Q: The target is the bacillithiol system redox-active protein YtxJ from Bacteroidota: MNWINLTEEAQLEEINKNSAVKPQVIFKHSTRCSISKTAWNRVEKSDNLPDADYYYLDLITYRDISNKIPEIYGIEHESPQVIVIKDGKASYDADHFDITVDDLSEAIA

The starting minibinder is: SNLSPEERKSLDFLLLQIAHHYDLLRFYKEGDVTKKGAIKVLKYIIREMKAFPAASPYSKEINQLIKDTEKALKIVQAQ

Predicted starting complex, target first:
């Protein structure tokens, strides 16, 4: 499966718009943190995730983009964090070791 | 080195928990992890370590890390 790099603020607008048609998934990864690496490896290696647009955010490099997500969707920031967006709303989020493939798959579907 | 598969599994587990412990506390102190998130993670890694087989080649080191992590949890909870 292909993860789109989230590197530009304008992509947040595209994600929100496209969420009306297809689930949008943002994985916020703290690339220097072992907890985040463990969660990312679990998700990235999965073959079982449903059809959606999958975005990868390096929150260390793109902290400005990461800081806008709680403002847009009214959710609390965590690091790492995965967020599912449907119809312009964050319908699901999970953080740290609560990030599992099974729960994410159910939330996307 | 010439570690058995069981020794390698135990060492890899120990090293991963050490990394989790120190990375969590570092990012918590830097403001990148919330108090709620830090408490949740510290409790999780304590649970994982206590569930790891007691006959592990590195059980002494794991037990010491449990004690250190339990102390860190109490400090975070008091903040």
């Amino acid at each position: 499966m292909n993860w789109i790099n989230l590197t530009e603020e304008a992509q947040l607008e595209e994600i929100n718009k496209n969420s009306a048609v297809k689930p949008q998934v943002i994985f916020k990864h703290s690339t220097r943190c072992s907890i985040s690496k463990t969660a990312w490896n679990r998700v990235e290696k999965s073959d079982n995730l449903p059809d959606a647009d999958y975005y990868y955010l390096d929150l260390i490099t793109y902290r400005d983009i990461s800081n806008k997500i709680p403002e847009i969707y009214g959710i609390e920031h965590e690091s790492p964090q995965v967020i599912v967006i449907k119809d312009g709303k964050a319908s699901y989020d999970a953080d740290h070791f609560d990030i599992t493939v099974d729960d994410l798959s159910e939330a996307i579907a | 080195s010439n570690l058995s598969p069981e020794e390698r599994k135990s060492l890899d587990f120990l090293l991963l928990q050490i990394a989790h412990h120190y990375d969590l506390l570092r990012f918590y102190k830097e403001g990148d992890v919330t108090k709620k998130g830090a408490i949740k993670v510290l409790k999780y890694i304590i649970r994982e370590m206590k569930a790891f087989p007691a006959a592990s080649p590195y059980s002494k080191e794991i037990n010491q890390l449990i004690k250190d992590t339990e102390k860190a949890l109490k400090i975070v909870q008091a903040q």

A: All structures and binding effects discussed here are computed, and none is measured.

Q: What does R26Q/D32K do to the binder in round 1?

A: Binder R26, in helix 1, grazes target R32, while loop residue D32 forms a salt bridge with target R63. The variant ranks far worse than the start, which remains the template for further substitutions. No reliable pose emerges. Lysine probably repels R63, though the two effects cannot be separated.

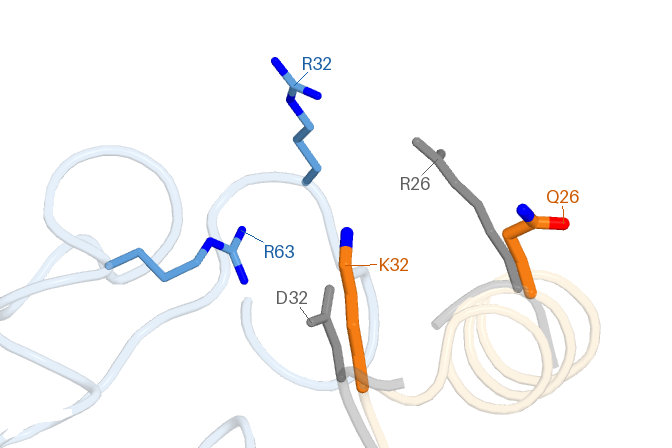
R26Q/D32K is shown with old side chains in gray, new ones in orange, and target R32 and R63 in blue. Each close-up shows one of several predicted models, with close polar atoms joined by dashes; the text counts only contacts that most of the models share.

Q: And D23Y/Y44K in round 2?

A: Binder D23 rests against target C33 and hydrogen-bonds to the backbone and side chain of S34; binder Y44, in helix 2, leans on target F97. The result is far inferior by the score, and its placement is uncertain. Tyrosine may be too bulky to reproduce the aspartate's close hydrogen bonds.

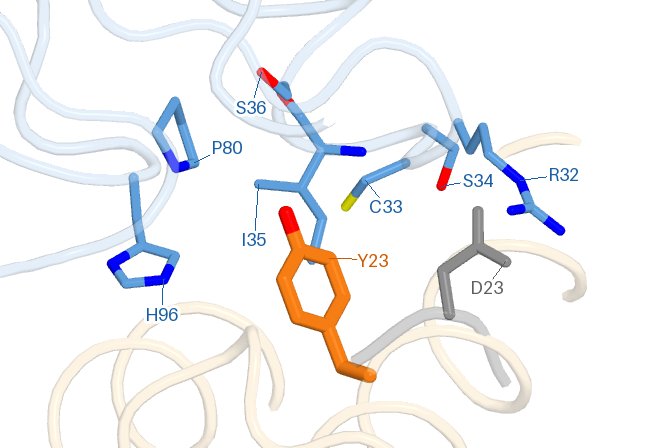
D23Y is overlaid on the template's pose near target C33, S34 and I35.

Q: Round 3 brings D32L/Y44W. What happens?

A: These replace the binder's partners for target R63 and F97, and the design ranks worse. Leucine lies against target I60 and R63, its backbone bonding to H77, while tryptophan still meets F97. Binder R26 and F27 also gain contacts, but apparently too little is gained to offset the lost salt bridge.

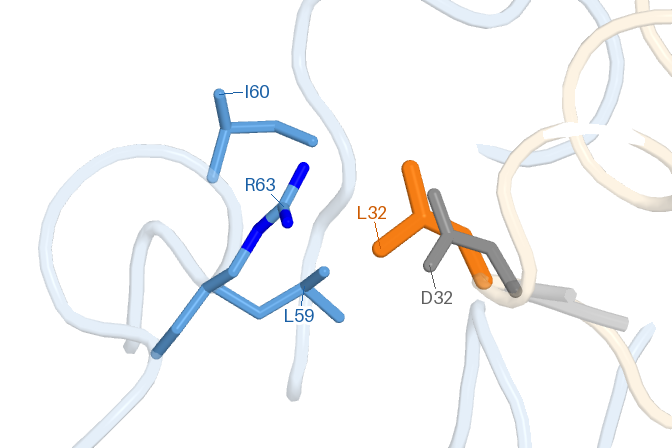
D32L appears beside target L59, I60 and R63.

Q: What about F27Y/D32K in round 4?

A: Binder F27, in helix 1, covers target R32 and C33, and D32 pairs with target R63. This variant ranks far worse. Tyrosine hydrogen-bonds to target S30 and keeps C33, but lysine finds no steady partner, and binder H20 and D23 each lose a contact. The charge reversal is again a plausible cause.

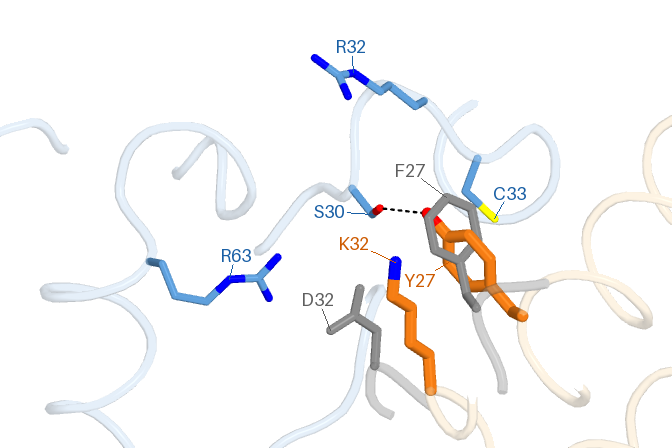
F27Y/D32K is drawn with target S30, R32, C33 and R63.

Q: How does F27M/V41M fare in round 5?

A: Besides the F27 contacts, this affects binder V41, which nestles from helix 2 against target I35, H96 and F97. By the score it is far inferior, with no dependable pose. Flexible methionines may fit these surfaces less well than a ring and a compact valine.

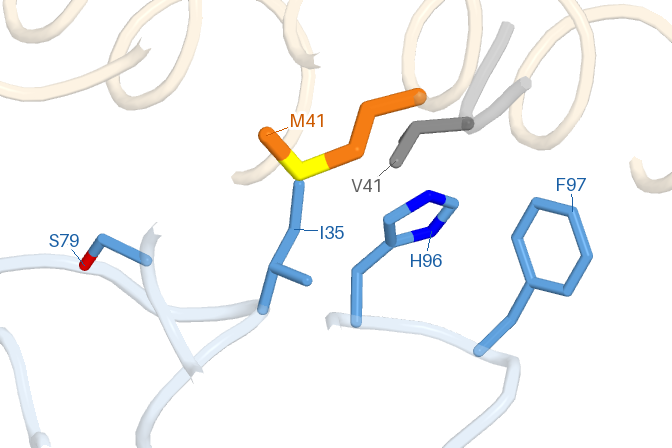
V41M is shown among target I35, S79, H96 and F97.

Q: And V41L/Y44I in round 6?

A: Both original residues touch target F97. Although the replacements are hydrophobic, the design ranks far worse and cannot be placed with confidence. That suggests shape matters on this patch as well as oiliness.

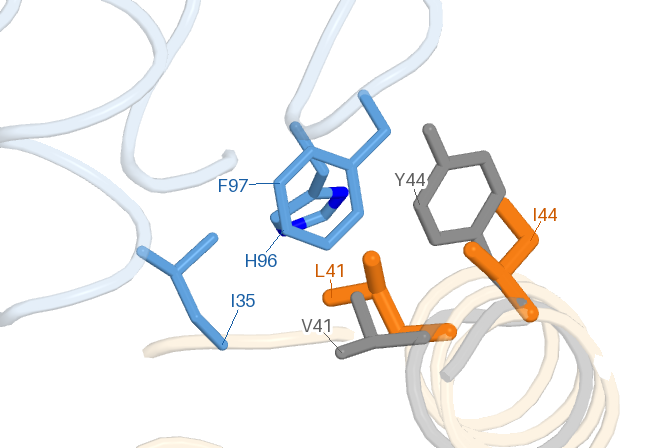
V41L/Y44I appears with target I35, H96 and F97.

Q: What comes of K40S/Y44L in round 7?

A: Binder K40, in helix 2, forms salt bridges with target D95 and D98, beside Y44's contact with target F97. The pair is far inferior by the score, and the pose is unresolved. Short, neutral serine presumably cannot engage those acids, and losing the aromatic ring may add to the cost.

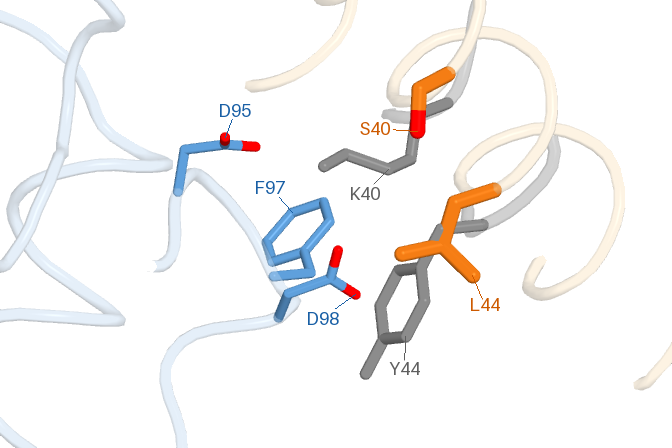
K40S/Y44L is drawn near target D95, F97 and D98.

Q: Round 8 is L24P/D32N. How does it compare?

A: Binder L24 touches target I35, and D32 supplies the charge facing target R63. The variant ranks far worse, without a trustworthy pose. Proline likely distorts helix 1, while asparagine cannot form a salt bridge.

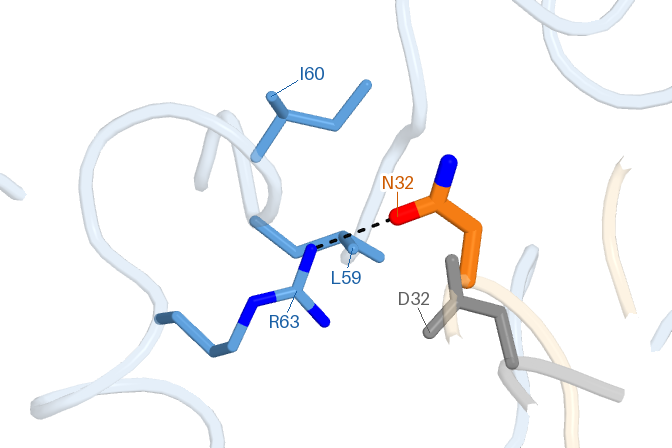
D32N is shown with target L59, I60 and R63.

Q: What about V41N/I45Q in round 9?

A: Binder V41 sits against target I35, H96 and F97, while I45, a turn further along, only brushes F97. This design is far inferior by the score, and no convincing complex emerges. Polar amides probably suit that largely hydrophobic surface poorly.

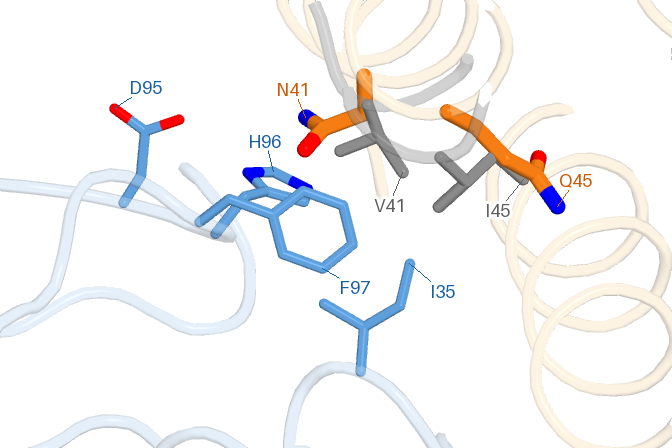
V41N/I45Q appears near target I35, D95, H96 and F97.

Q: And F27D/P57K in round 10?

A: Binder F27 lies against target R32 and C33; P57, in a loop, has no lasting target contact. The variant ranks better and becomes the template, carrying both substitutions forward. Binder D27 and E30 now form salt bridges with target R32, and binder R26 bonds to its backbone, although V41 loses target I35. K57 has no steady partner, so charge pairing around R32 is the likelier explanation.

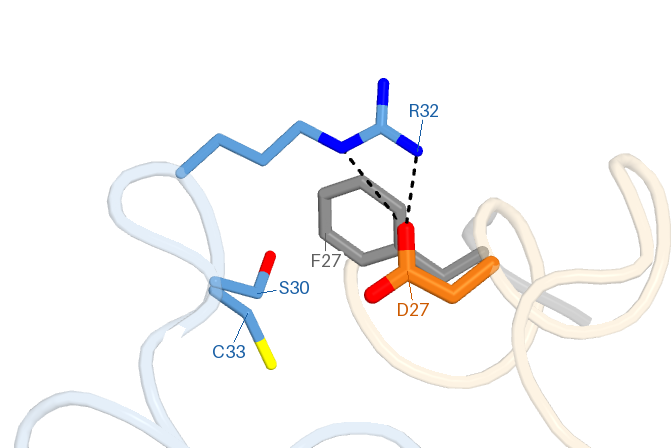
F27D is drawn with target S30, R32 and C33.

Q: What does D27Y/K40R do in round 11?

A: Binder D27 pairs with target R32, and K40 with target D95 and D98. Against the new template this ranks far worse, with an uncertain pose. Losing the acid may be enough, though arginine could also fit differently despite keeping lysine's charge.

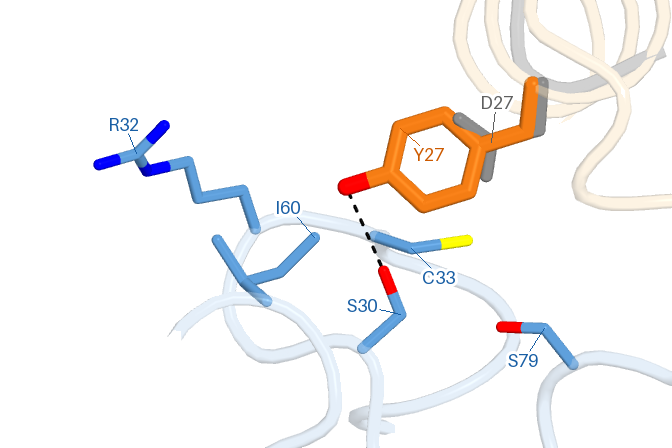
D27Y is shown near target S30, R32 and C33.

Q: How about A19S/Q64K in round 12?

A: Binder A19, in helix 1, hydrogen-bonds through its backbone to target S34; Q64, in helix 3, makes no stable target contact. The ranking is about unchanged, so the template stays. Serine keeps the bond, as might be expected of a backbone interaction.

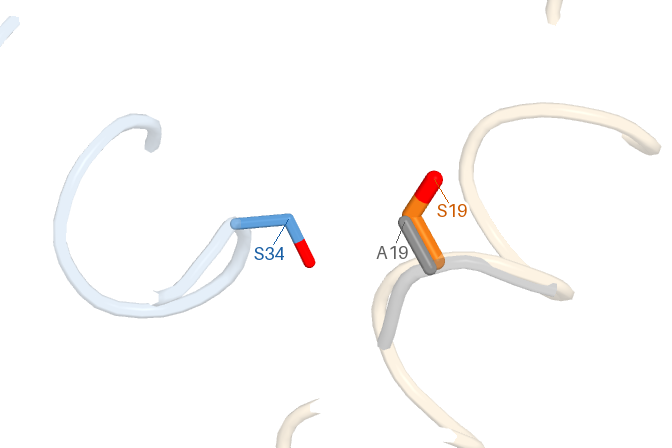
A19S appears beside target S34.

Q: And A19S/A78S in round 13?

A: The same A19 change comes with one at binder A78, a helix 3 residue without a steady target partner. The design is roughly level by the score and is not kept. The bond to target S34 persists, suggesting again that a small side chain is tolerated.

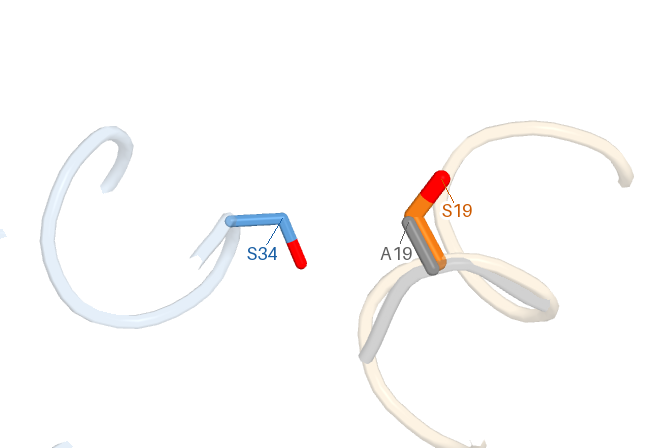
A19S is drawn with target S34.

Q: Round 14 has E6D/Y58F. What follows?

A: Neither binder E6, in helix 1, nor loop residue Y58 engages the target consistently. The variant ranks about the same, leaving the template in place. The replacements also lack steady contacts; binder V41 loses target F97, for no evident reason.

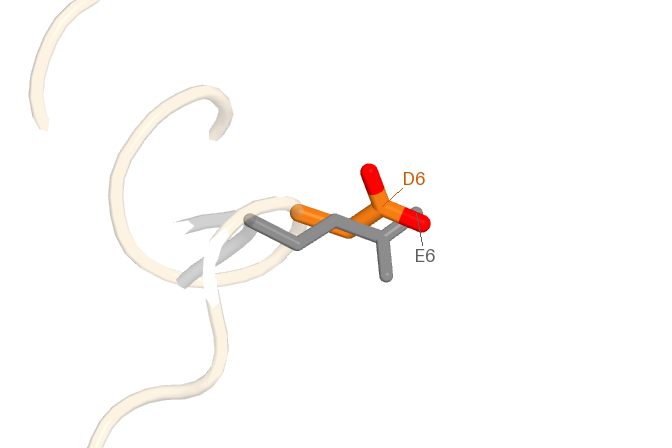
E6D is shown with no target residue close enough to draw.

Q: What about A19V/D23E in round 15?

A: Both original residues hydrogen-bond to target S34, and D23 also touches target C33. By the score, the result is far inferior. Glutamate keeps the aspartate's contacts, but valine only skims S34, and binder H20, L24 and V41 each lose an interaction. The added bulk may nudge helix 1 out of position.

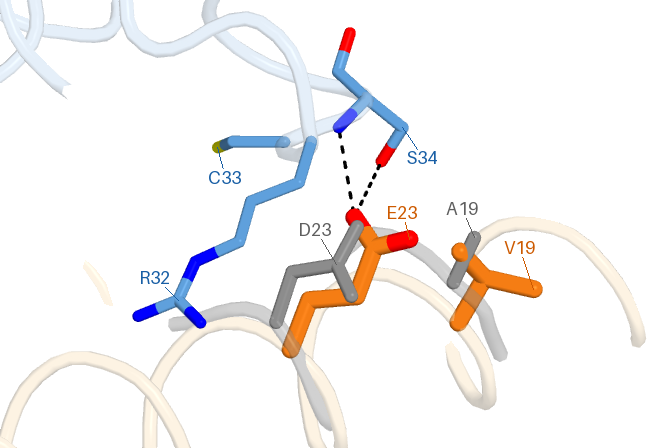
A19V/D23E appears with target R32, C33 and S34.

Q: How does A19Y/K40Y do in round 16?

A: Binder A19 bonds to target S34, and K40 bridges target D95 and D98. The design ranks far worse. Y19 retains the backbone bond, while Y40 touches target H96 and hydrogen-bonds to D98. Those neutral contacts probably cannot replace the salt bridges, though bulk at position 19 may contribute.

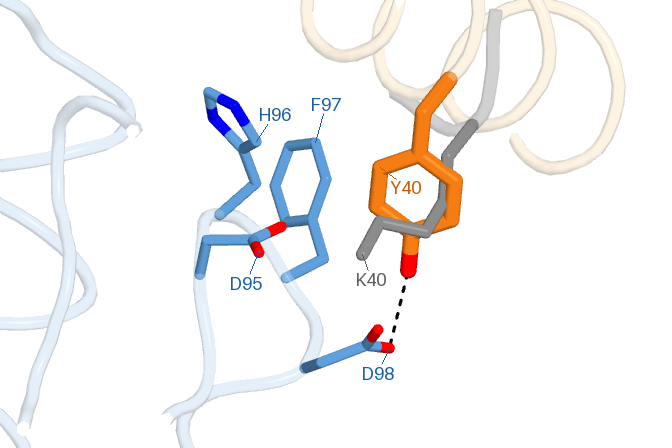
K40Y is drawn among target D95, H96, F97 and D98.

Q: And D23L/D32E in round 17?

A: Binder D23 holds target S34; in this template, D32 pairs with target R32 and R63 and bonds through its backbone to H77. The variant is far inferior by the score and has no reliable placement. Leucine's side chain cannot hydrogen-bond, a likely cost, and the longer glutamate may misplace its charge.

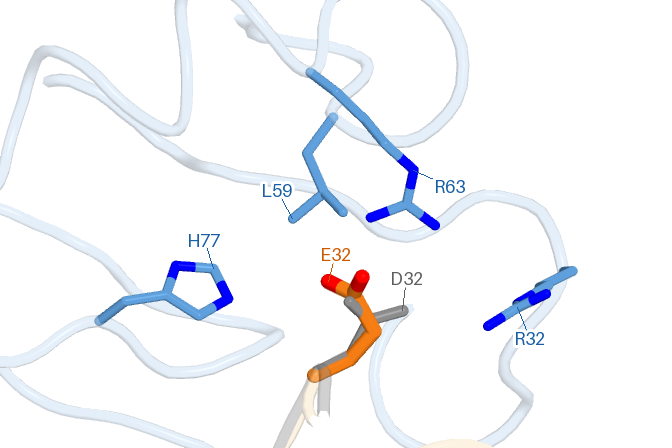
D32E is overlaid on the template's pose near target R32, R63 and H77.

Q: What does H21F/G37S do in round 18?

A: Binder H21, in helix 1, has no persistent target contact, and G37, in helix 2, scarcely reaches target E78 and H96. The design is far superior by the score and becomes the template. S37 hydrogen-bonds to target E78 and D95. Binder D32 gains a backbone-to-backbone bond with target S79 and now bonds to H77 through its side chain. Serine plausibly fills a polar gap, but F21, despite lacking steady target contacts, could help indirectly.

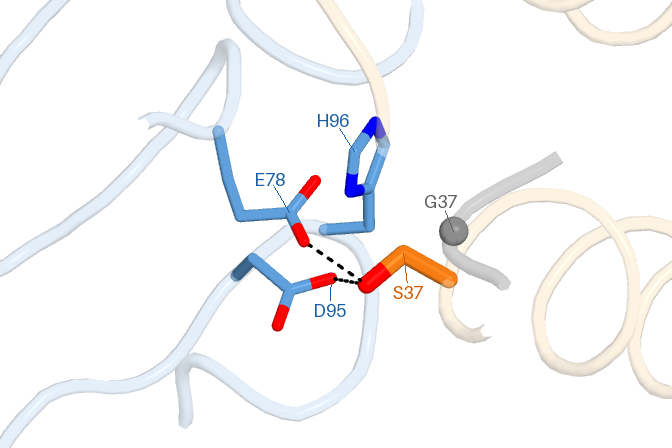
G37S is shown with target E78, D95 and H96.

Q: Which design is best overall?

A: The one carrying H21F/F27D/G37S/P57K, which ranks far better than the start and has a confidently predicted interface: SNLSPEERKSLDFLLLQIAHFYDLLRDYKEGDVTKKSAIKVLKYIIREMKAFPAASKYSKEINQLIKDTEKALKIVQAQ

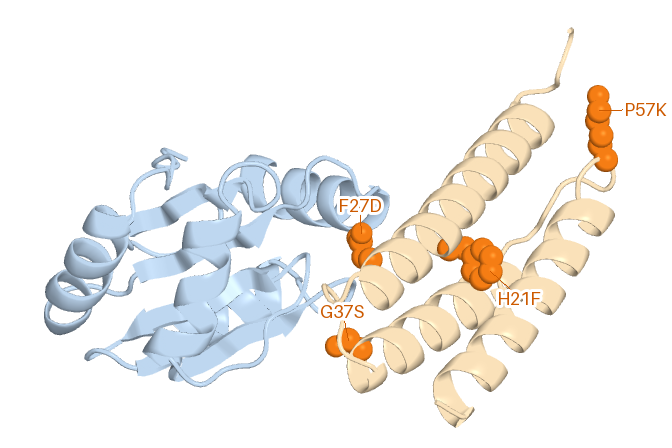
The final complex shows the target in pale blue and the binder in pale orange, with side chains that differ from the start as orange spheres.

Q: What does this target want from a binder?

A: In helix 1, the predictions favor a small residue at 19, with H20 and D23 hydrogen-bonding to target S34 and L24 against target I35. They favor acids at binder positions 27, 30 and 32 to meet target R32 and R63. Binder T34 and S37 supply hydroxyls for target E78, K40 supplies a positive charge for target D95 and D98, and compact V41 and aromatic Y44 cover target F97.

Designs rank worse when they remove those charges, enlarge D23, put proline in helix 1, or reshape the hydrophobic side chains of helix 2 or make them polar. Because every substitution comes paired with another, each single-position preference remains an inference.